This target is a small, strongly basic protein: roughly a fifth of its residues are lysine or arginine, and only a handful are acidic. A binder has to live with that positive charge, find the few acids that could anchor it, and still bury enough greasy surface to hold on. The target is a HicA-family toxin of a type II toxin-antitoxin system, from a Deltaproteobacteria bacterium. HicA toxins generally act by cutting RNA.

Target sequence: MNYTGKHLTKAALKLGYMIKEGGKHILVFDPTTGRLISIFPRGKIKKKGTLAAILKQLGVTEAELKNLI

The binder is a nanobody, which meets its target mainly through three loops, CDR1, CDR2 and CDR3. Residues are numbered sequentially along each chain. The effects described here, structures and outcomes alike, are plausible computed predictions that no experiment has checked.

Starting nanobody: QVQLVESGGGLVQPGGSLRLSCAASGFTIDRLAYGWFRQDPGKEREFVAALRPNDGTAAYADSVKGRFTISRDNAKNTLYLQMNNPKPEDTAVYYCARAPGVRLSTSESNFAYWGQGTQVTVSS

Predicted structure:
Amino acid sequence: MNYTGKHLTKAALKLGYMIKEGGKHILVFDPTTGRLISIFPRGKIKKKGTLAAILKQLGVTEAELKNLI
Amino acid sequence: QVQLVESGGGLVQPGGSLRLSCAASGFTIDRLAYGWFRQDPGKEREFVAALRPNDGTAAYADSVKGRFTISRDNAKNTLYLQMNNPKPEDTAVYYCARAPGVRLSTSESNFAYWGQGTQVTVSS
Repeated sequence: MNYTGKHLTKAALKLGYMIKEGGKHILVFDPTTGRLISIFPRGKIKKKGTLAAILKQLGVTEAELKNLI
Repeated sequence: QVQLVESGGGLVQPGGSLRLSCAASGFTIDRLAYGWFRQDPGKEREFVAALRPNDGTAAYADSVKGRFTISRDNAKNTLYLQMNNPKPEDTAVYYCARAPGVRLSTSESNFAYWGQGTQVTVSS
């Protein structure tokens, strides 16, 4: 399945993160600490390595991501 | 893939101590909330302790406050429950669990991904 920044945003919101949209990118923040957790483009996530890094930052697996979107 | 495995249970005397471990695989204990619950046969699981590893925020059931401590070890990707001064009423199967999100919770219904449990028996 090809994932987009919109898919990741939906998942991040369900996980309880805060979202801020900055131009071409989406920023994900920890709601308690305010720290930046992840940054990804709004469009298609082209590389599997990039997707894996974002998922690690969010604290979920791809299987869990599929259940959130 | 996502797996939590409890260990460290066993027989302990009242007033002694025991440390339970919860090893995580398939994910990192970092962002999401975690908890320990316990259960007697035929009853619902009872909340014991919860931790938000990201900032160290913890919550405890009144029955264990001052005696039990929840913590984590980032290097070992492991959650702990330190049980000091255990009492016979602490006898139960102990489970660790991960919440589906980053918010701290004390309710069983707000946790997913449960381990298989480890038995703790406090002798009289």

The model could not settle on a placement for this starting design, so its contacts are unknown, and the earliest edits have to be judged on side-chain chemistry alone.

The first variant carried Arg31His, in CDR1. Computed binding went down, and the starting design remained the current lead. With no reliable placement before or after, contacts cannot explain the loss. The edit swapped a long, flexible, charged side chain for a shorter ring, which may suit this spot less well.

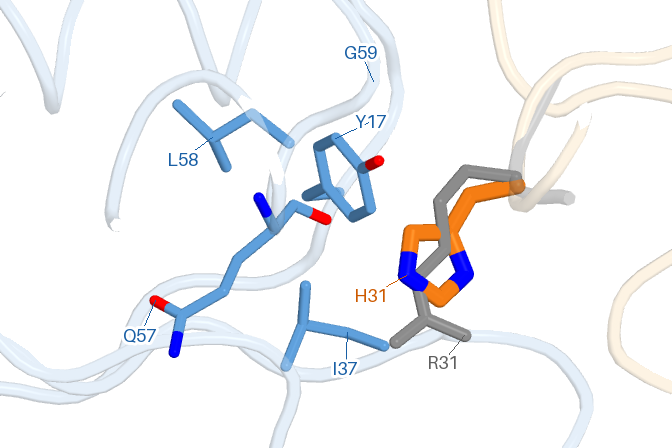
Close-up of Arg31His, with the old side chain in gray, the new one in orange and target residues, including Tyr17, Ile37 and Leu58, in blue. Throughout, dashed lines are the polar contacts of just the one model drawn; the description keeps to bonds found in a majority of the models.

Next came Leu32Ala, one position along in CDR1. It was predicted to weaken binding, so Leu32 stayed. Alanine keeps the greasy character but gives up most of the bulk, and the drop may reflect that lost hydrophobic surface. Again, no dependable placement was available to confirm it.

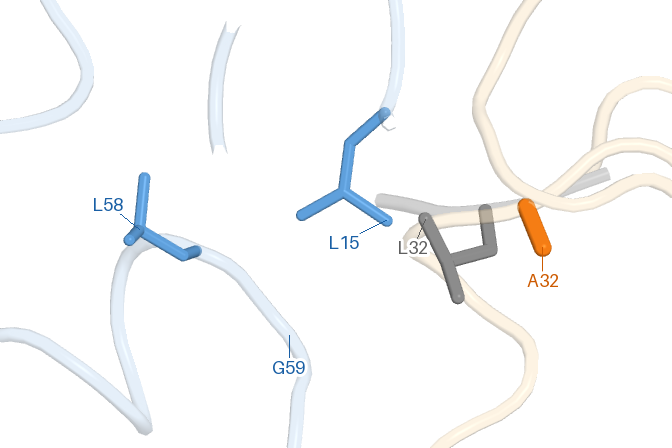
Close-up of Leu32Ala near the target's Leu15, Leu58 and Gly59.

Arg31Tyr returned to the first position with a larger aromatic ring. Predicted binding was weaker, and the current lead still had Arg31. Tyrosine brings a hydroxyl that histidine lacks, yet it fared no better than the lead, so a ring of either kind seems a poor replacement here. The contacts themselves remained unresolved.

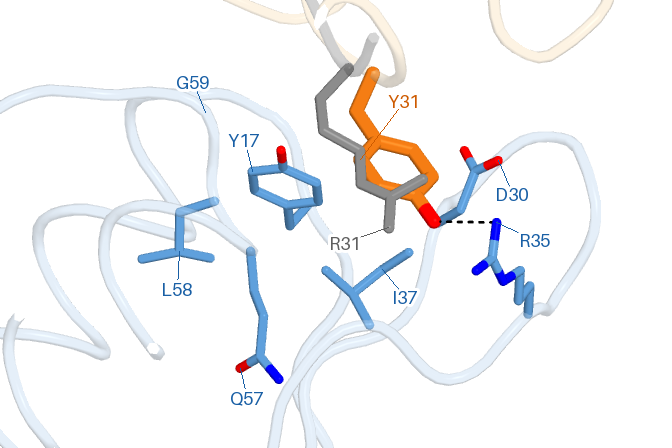
Close-up of Arg31Tyr, with the target's Tyr17, Asp30, Arg35 and Ile37 among the residues drawn.

The next variant moved to CDR2 with Asn54Gly, which was predicted to be neutral and was not carried forward. Glycine has no side chain, so the asparagine side chain was probably contributing little in this design. Without a trusted placement, that is as far as the inference goes.

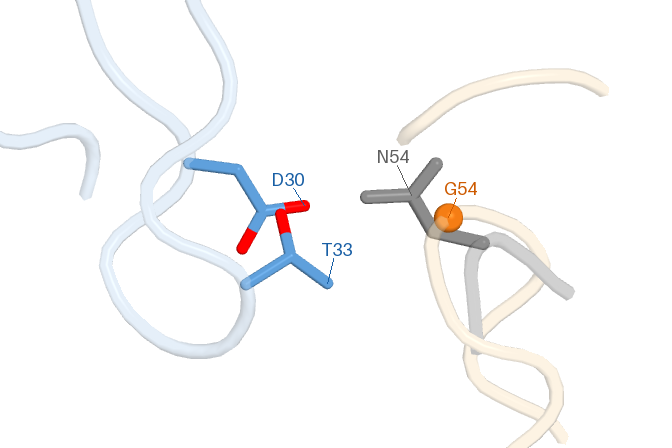
Close-up of Asn54Gly beside the target's Asp30 and Thr33.

Leu32Asp/Val102Arg changed CDR1 and CDR3 together. The pair was predicted to be deleterious, and the lead was unchanged. Both edits replaced a greasy side chain with a charged one, which would be costly wherever the original was buried. No placement was resolved, and the two effects cannot be separated.

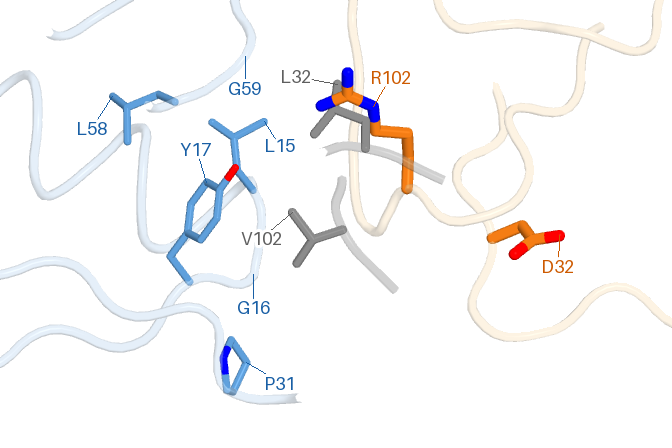
Close-up of Leu32Asp and Val102Arg, with the target's Leu15, Gly16, Tyr17 and Pro31 among the residues drawn.

Arg31Thr put a short, neutral side chain at position 31. This time predicted binding was stronger, and the edit was carried forward. The model now found a convincing placement, in which Thr31 hydrogen-bonded to the target's Tyr17 and rested against Tyr17 and Ile37. A small side chain with both a hydroxyl and a methyl group plausibly suits a site that is part polar, part greasy.

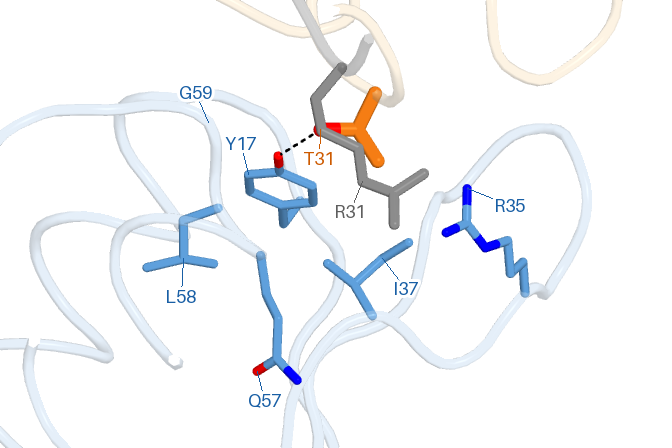
Close-up of Arg31Thr, with the target's Tyr17, Arg35 and Ile37 among the residues drawn.

With Thr31 in the current lead, Thr31Ser/Tyr113Trp was tried across CDR1 and CDR3. It brought a large predicted loss and was dropped. In the lead, Thr31 made the contacts just described, while Tyr113 hydrogen-bonded to the target's Glu64 and lay against it. The variant lost its reliable placement altogether. Serine keeps the hydroxyl but not the methyl, and tryptophan is bulkier and lacks tyrosine's hydroxyl; either change could be responsible.

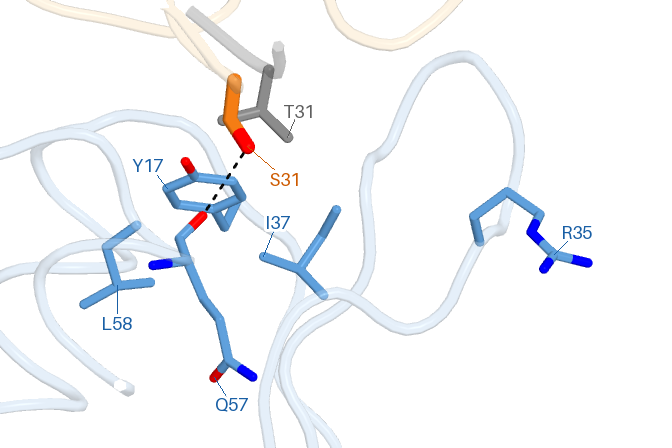
Close-up of Thr31Ser, with the target's Tyr17, Ile37 and Leu58 among the residues drawn.

Arg98Trp/Gly101Trp placed two large aromatic residues in CDR3. Computed binding went down sharply, and the lead stood. Before the edits, Arg98 formed a salt bridge with the target's Glu64 and a hydrogen bond to the backbone of Gly59, whereas Gly101 only grazed Leu15. Afterwards no placement could be trusted. Tryptophan carries no charge to pair with Glu64, though the added bulk at position 101 may have done as much harm.

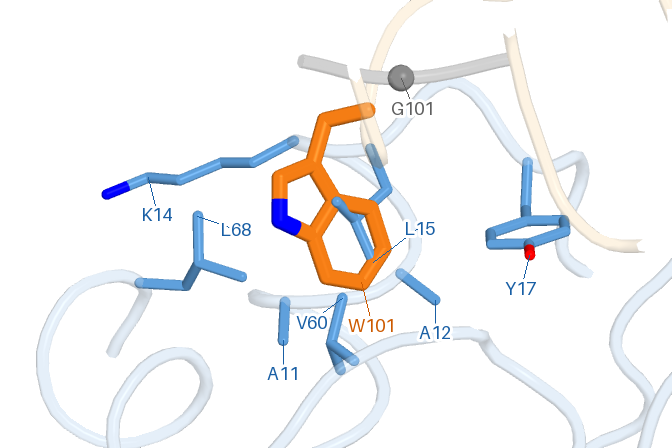
Close-up of Gly101Trp laid onto the earlier design's pose, with the target's Leu15, Tyr17 and Val60 among the residues drawn.

Asn54Leu/Val102Ile made two positions greasier, one in CDR2 and one in CDR3. The result was a large predicted gain, and both edits were carried forward. The contacts do not readily account for it. Asn54 had hydrogen-bonded to the target's Asp30, Thr33 and Arg35, while Leu54 merely lay against Asp30. Residue 102 kept its backbone-to-backbone hydrogen bond with the target's Leu15 and its packing on Gly16 and Tyr17, but no longer touched Pro31. Elsewhere, the binder's Val2 lost its contact with Thr61, the binder's own Asp30 lost a salt bridge with Arg35, and Thr31 kept its hydrogen bond to Tyr17 but not its packing there. Extra hydrophobic surface may have outweighed these losses, but the share owed to each edit is unknown.

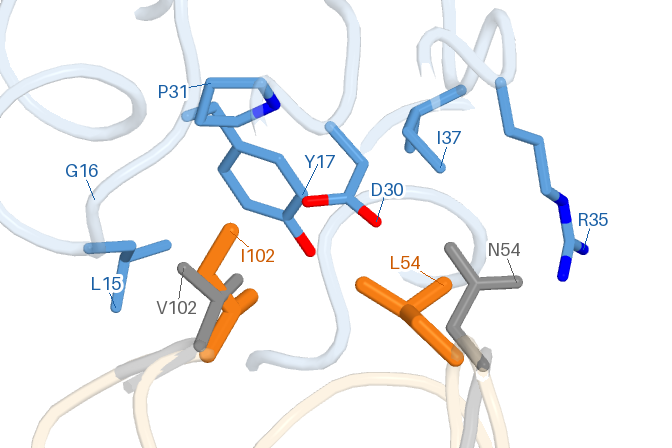
Close-up of Asn54Leu and Val102Ile, with the target's Leu15, Tyr17, Asp30 and Arg35 among the residues drawn.

Leu54Trp/Ile102Asn revisited the same two positions. Predicted binding was far weaker, so Leu54 and Ile102 remained. The packing of Leu54 on the target's Asp30 and of Ile102 on Gly16 and Tyr17 disappeared along with any dependable placement. Asparagine is polar where isoleucine was greasy, and tryptophan is much larger than leucine; the variant does not show which mattered more.

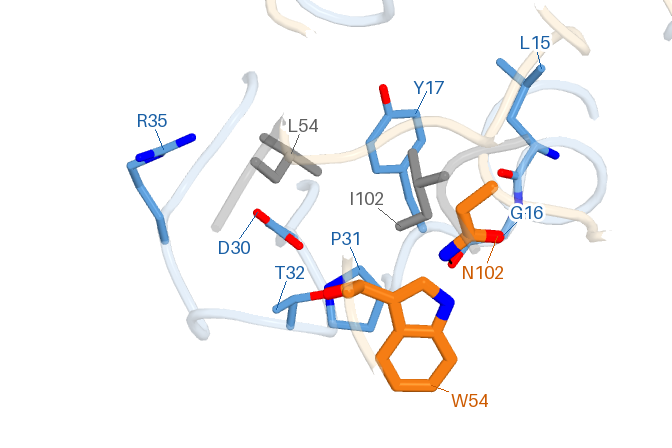
Close-up of Leu54Trp and Ile102Asn, with the target's Leu15, Gly16, Tyr17 and Asp30 among the residues drawn.

Leu32Pro/Leu54Lys paired a CDR1 edit with one in CDR2. It was predicted to be strongly deleterious and went no further. In the lead, Leu32 packed against the target's Leu15 and Leu54 against Asp30; the variant had no reliable placement. Lysine could in principle pair with Asp30, so opposite charge was evidently not enough to rescue the pair. Proline, meanwhile, stiffens the backbone and may have disturbed CDR1.

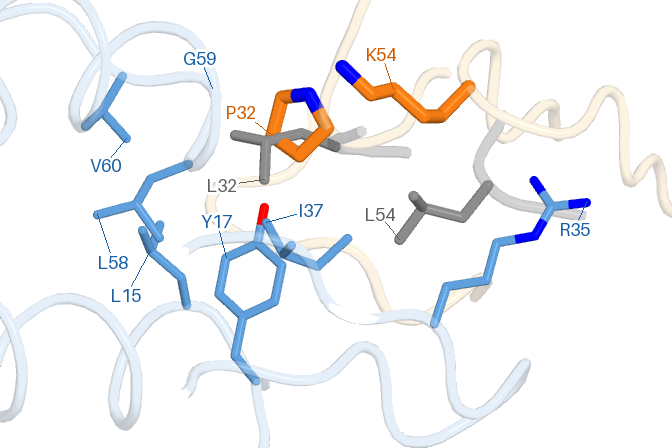
Close-up of Leu32Pro and Leu54Lys, with the target's Leu15, Tyr17 and Arg35 among the residues drawn.

Asp30Asn, a single edit in CDR1 of the binder, removed a negative charge at almost constant size. It was predicted to strengthen binding and was carried forward. Asp30 had made no lasting contact with the target in the lead, but Asn30 hydrogen-bonded to the backbone of Lys56. Arg98 also gained a hydrogen bond to the backbone of Gly59. A neutral amide is well suited to bonding with backbone groups, which probably helps here.

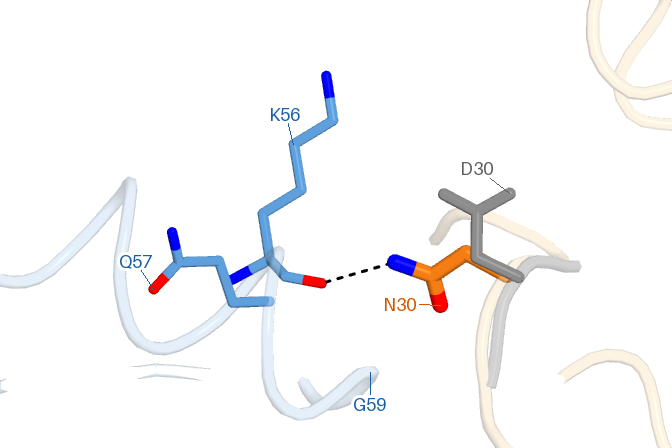
Close-up of the binder's Asp30Asn beside the target's Lys56, Gln57 and Gly59.

Thr31Asp/Pro100Arg then introduced two charges, in CDR1 and CDR3. The predicted loss was large, and the lead was kept. Thr31 had hydrogen-bonded to the target's Tyr17 and to the backbone of Leu58; Asp31 did no more than brush Gln57. Residue 100 scarcely met Leu15 either way. Around them, Asn30 exchanged its hydrogen bond to the Lys56 backbone for one to Gly59, which it also packed against, and Leu32 came away from Leu15. A charged acid seems a poor stand-in for threonine's neutral hydroxyl, although Arg100 may share the blame.

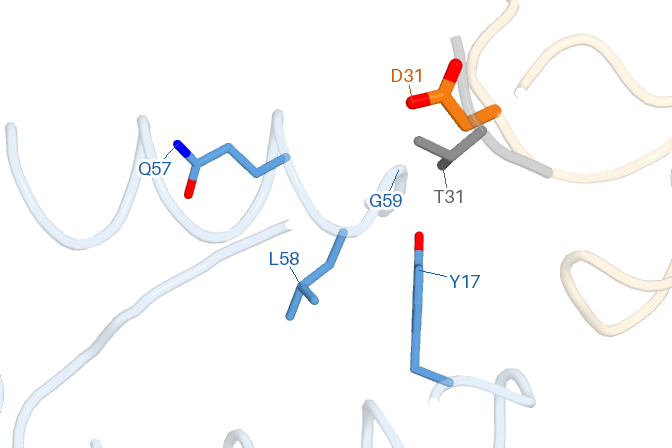
Close-up of Thr31Asp beside the target's Tyr17, Gln57, Leu58 and Gly59.

Thr106Ile, in CDR3, was predicted to be neutral and was not adopted. Neither threonine nor isoleucine had a stable contact with the target, so exchanging a polar side chain for a greasy one had little to act on.

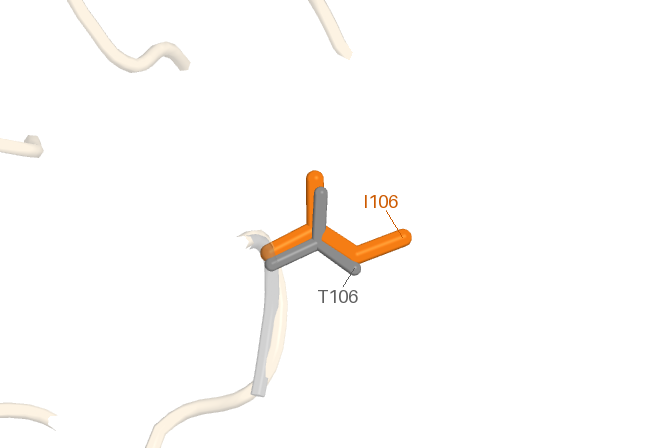
Close-up of Thr106Ile, with no target residue close enough to be drawn.

Pro100Leu, also in CDR3, left predicted binding about where it was, and Pro100 stayed. Proline had only skimmed the target's Leu15, and leucine made similarly glancing contact with Lys14 and Leu15. Position 100 probably sits too near the edge for this greasy swap to matter.

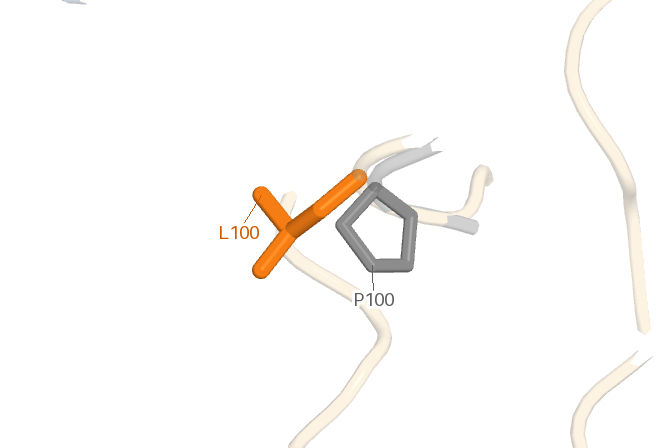
Close-up of Pro100Leu, with no target residue close enough to be drawn.

Pro53Gly, in CDR2, was predicted to weaken binding, and the proline was retained. Residue 53 itself had no steady contact with the target before or after. The losses lay elsewhere: Leu32 left Leu15, Arg98 lost its hydrogen bond to the Gly59 backbone, and Tyr113 no longer packed on Glu64. Glycine is much more flexible than proline, so the harm may be indirect, through a looser loop.

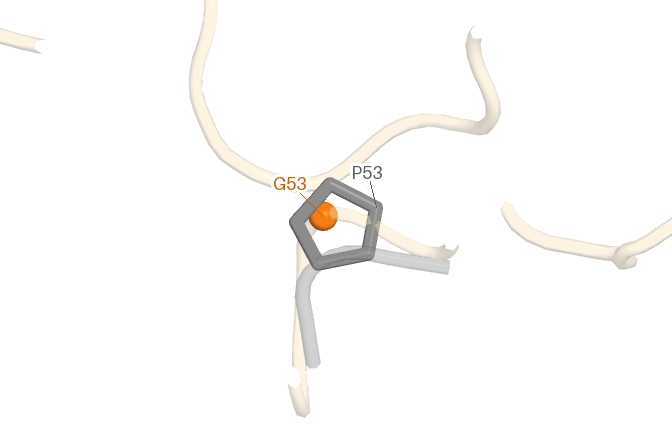
Close-up of Pro53Gly, with no target residue close enough to be drawn.

Thr28Ile/Asp55Phe enlarged the greasy surface in CDR1 and CDR2. Computed binding fell steeply, and the lead was unchanged, even though both new side chains touched more of the target. Ile28 packed on Lys56, which Thr28 had hardly reached; Phe55 spread over Asp30, Thr33, Arg35 and Ile37, where Asp55 had met only Thr33. Ile102 also reached Pro31. In exchange, Arg52 lost its hydrogen bond and packing with Thr32, and Leu32 its packing on Leu15. A large greasy ring among polar and charged neighbors may be a bad trade, but the two edits were not separated.

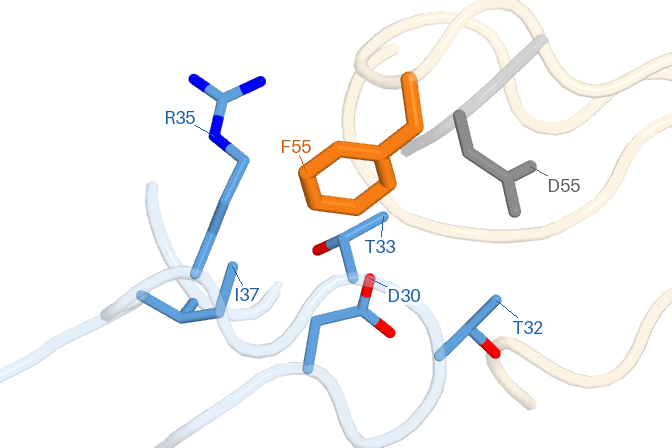
Close-up of Asp55Phe beside the target's Asp30, Thr32, Thr33, Arg35 and Ile37.

Gly56Asp, at the far side of CDR2, made no real difference to predicted binding and was left out. Neither residue had a lasting contact with the target, which fits the indifference to an added negative charge.

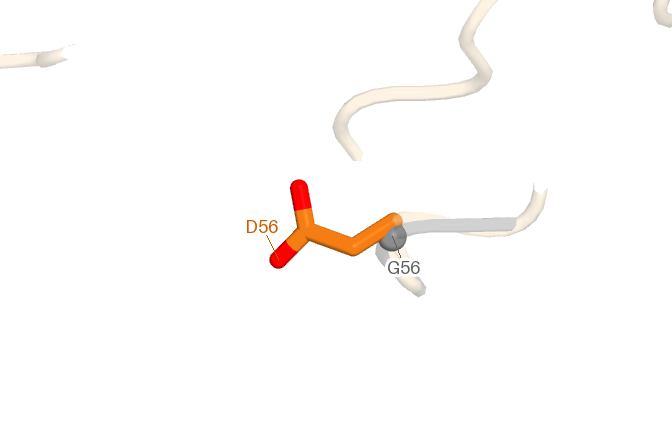
Close-up of Gly56Asp, with no target residue close enough to be drawn.

Arg98Asn tested the CDR3 arginine on its own. Predicted binding was far weaker, and Arg98 was kept. It had joined a salt bridge to the target's Glu64 with a hydrogen bond to the backbone of Gly59; with asparagine, the model found no placement it could stand behind. Asparagine is shorter and uncharged, so it cannot replace the salt bridge.

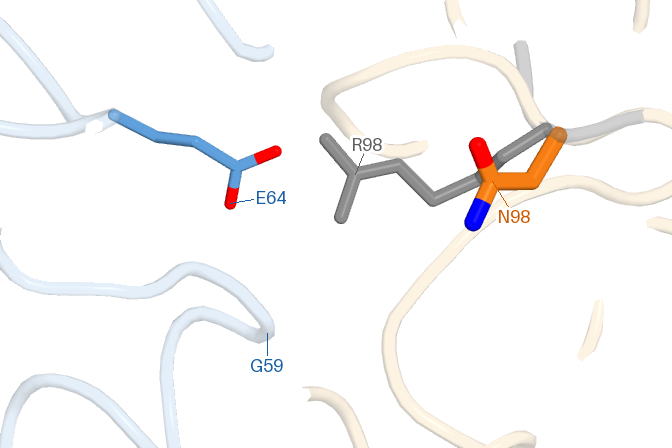
Close-up of Arg98Asn laid onto the earlier design's pose, beside the target's Gly59 and Glu64.

The overall best was therefore the lead established by Asp30Asn, which also carries Arg31Thr, Asn54Leu and Val102Ile. Its predicted binding is far stronger than that of the starting design, and the model is confident of its placement.

Final design: QVQLVESGGGLVQPGGSLRLSCAASGFTINTLAYGWFRQDPGKEREFVAALRPLDGTAAYADSVKGRFTISRDNAKNTLYLQMNNPKPEDTAVYYCARAPGIRLSTSESNFAYWGQGTQVTVSS

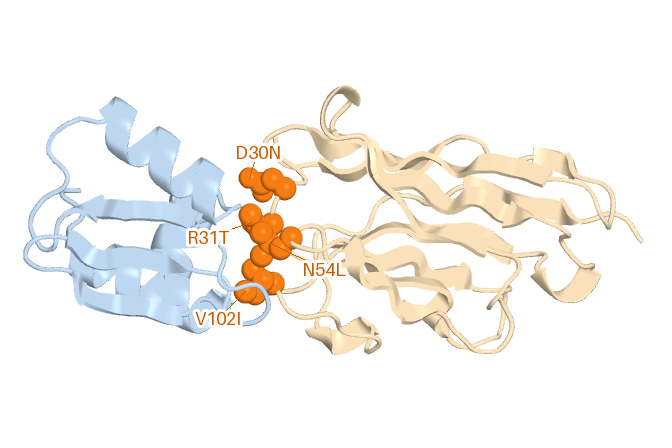
The whole final complex, with the target in pale blue, the binder in pale orange and the side chains that differ from the start as orange spheres.

For this target, the predictions favor a binder that anchors on the few acids and fills the gaps with modest, well-chosen side chains. The clearest requirement is in CDR3, where a long, positively charged arginine at position 98 reaches the target's Glu64 and the Gly59 backbone; losing it alone was predicted to be very costly. Tyr113 also meets Glu64, and its hydroxyl looks worth keeping, though it was only varied alongside Thr31. In CDR2, Arg52 pairs with the target's Asp30 and holds Thr32, but was never varied itself.

CDR1 seems to want small or neutral polar groups at positions 30 and 31: asparagine for the Lys56 backbone, and threonine for Tyr17 and the Leu58 backbone. Arginine, histidine and tyrosine all looked inferior to threonine at position 31, and aspartate did badly in a paired variant. Leucine at 32 supplies greasy contact with Leu15, and trimming it to alanine was predicted to hurt.

Leucine at 54 and isoleucine at 102 are favored as a pair, with their separate contributions unresolved. Polar, charged or oversized replacements at these positions fared poorly, but always in company with another edit. Pro53 appears to help without touching the target, and Asp55 looks safer than a large aromatic. Positions 56 and 106 tolerated the single changes tried, as position 100 did leucine. The predictions advise against spending the Glu64 anchor, or crowding the interface with bulky rings, merely to gain more contact.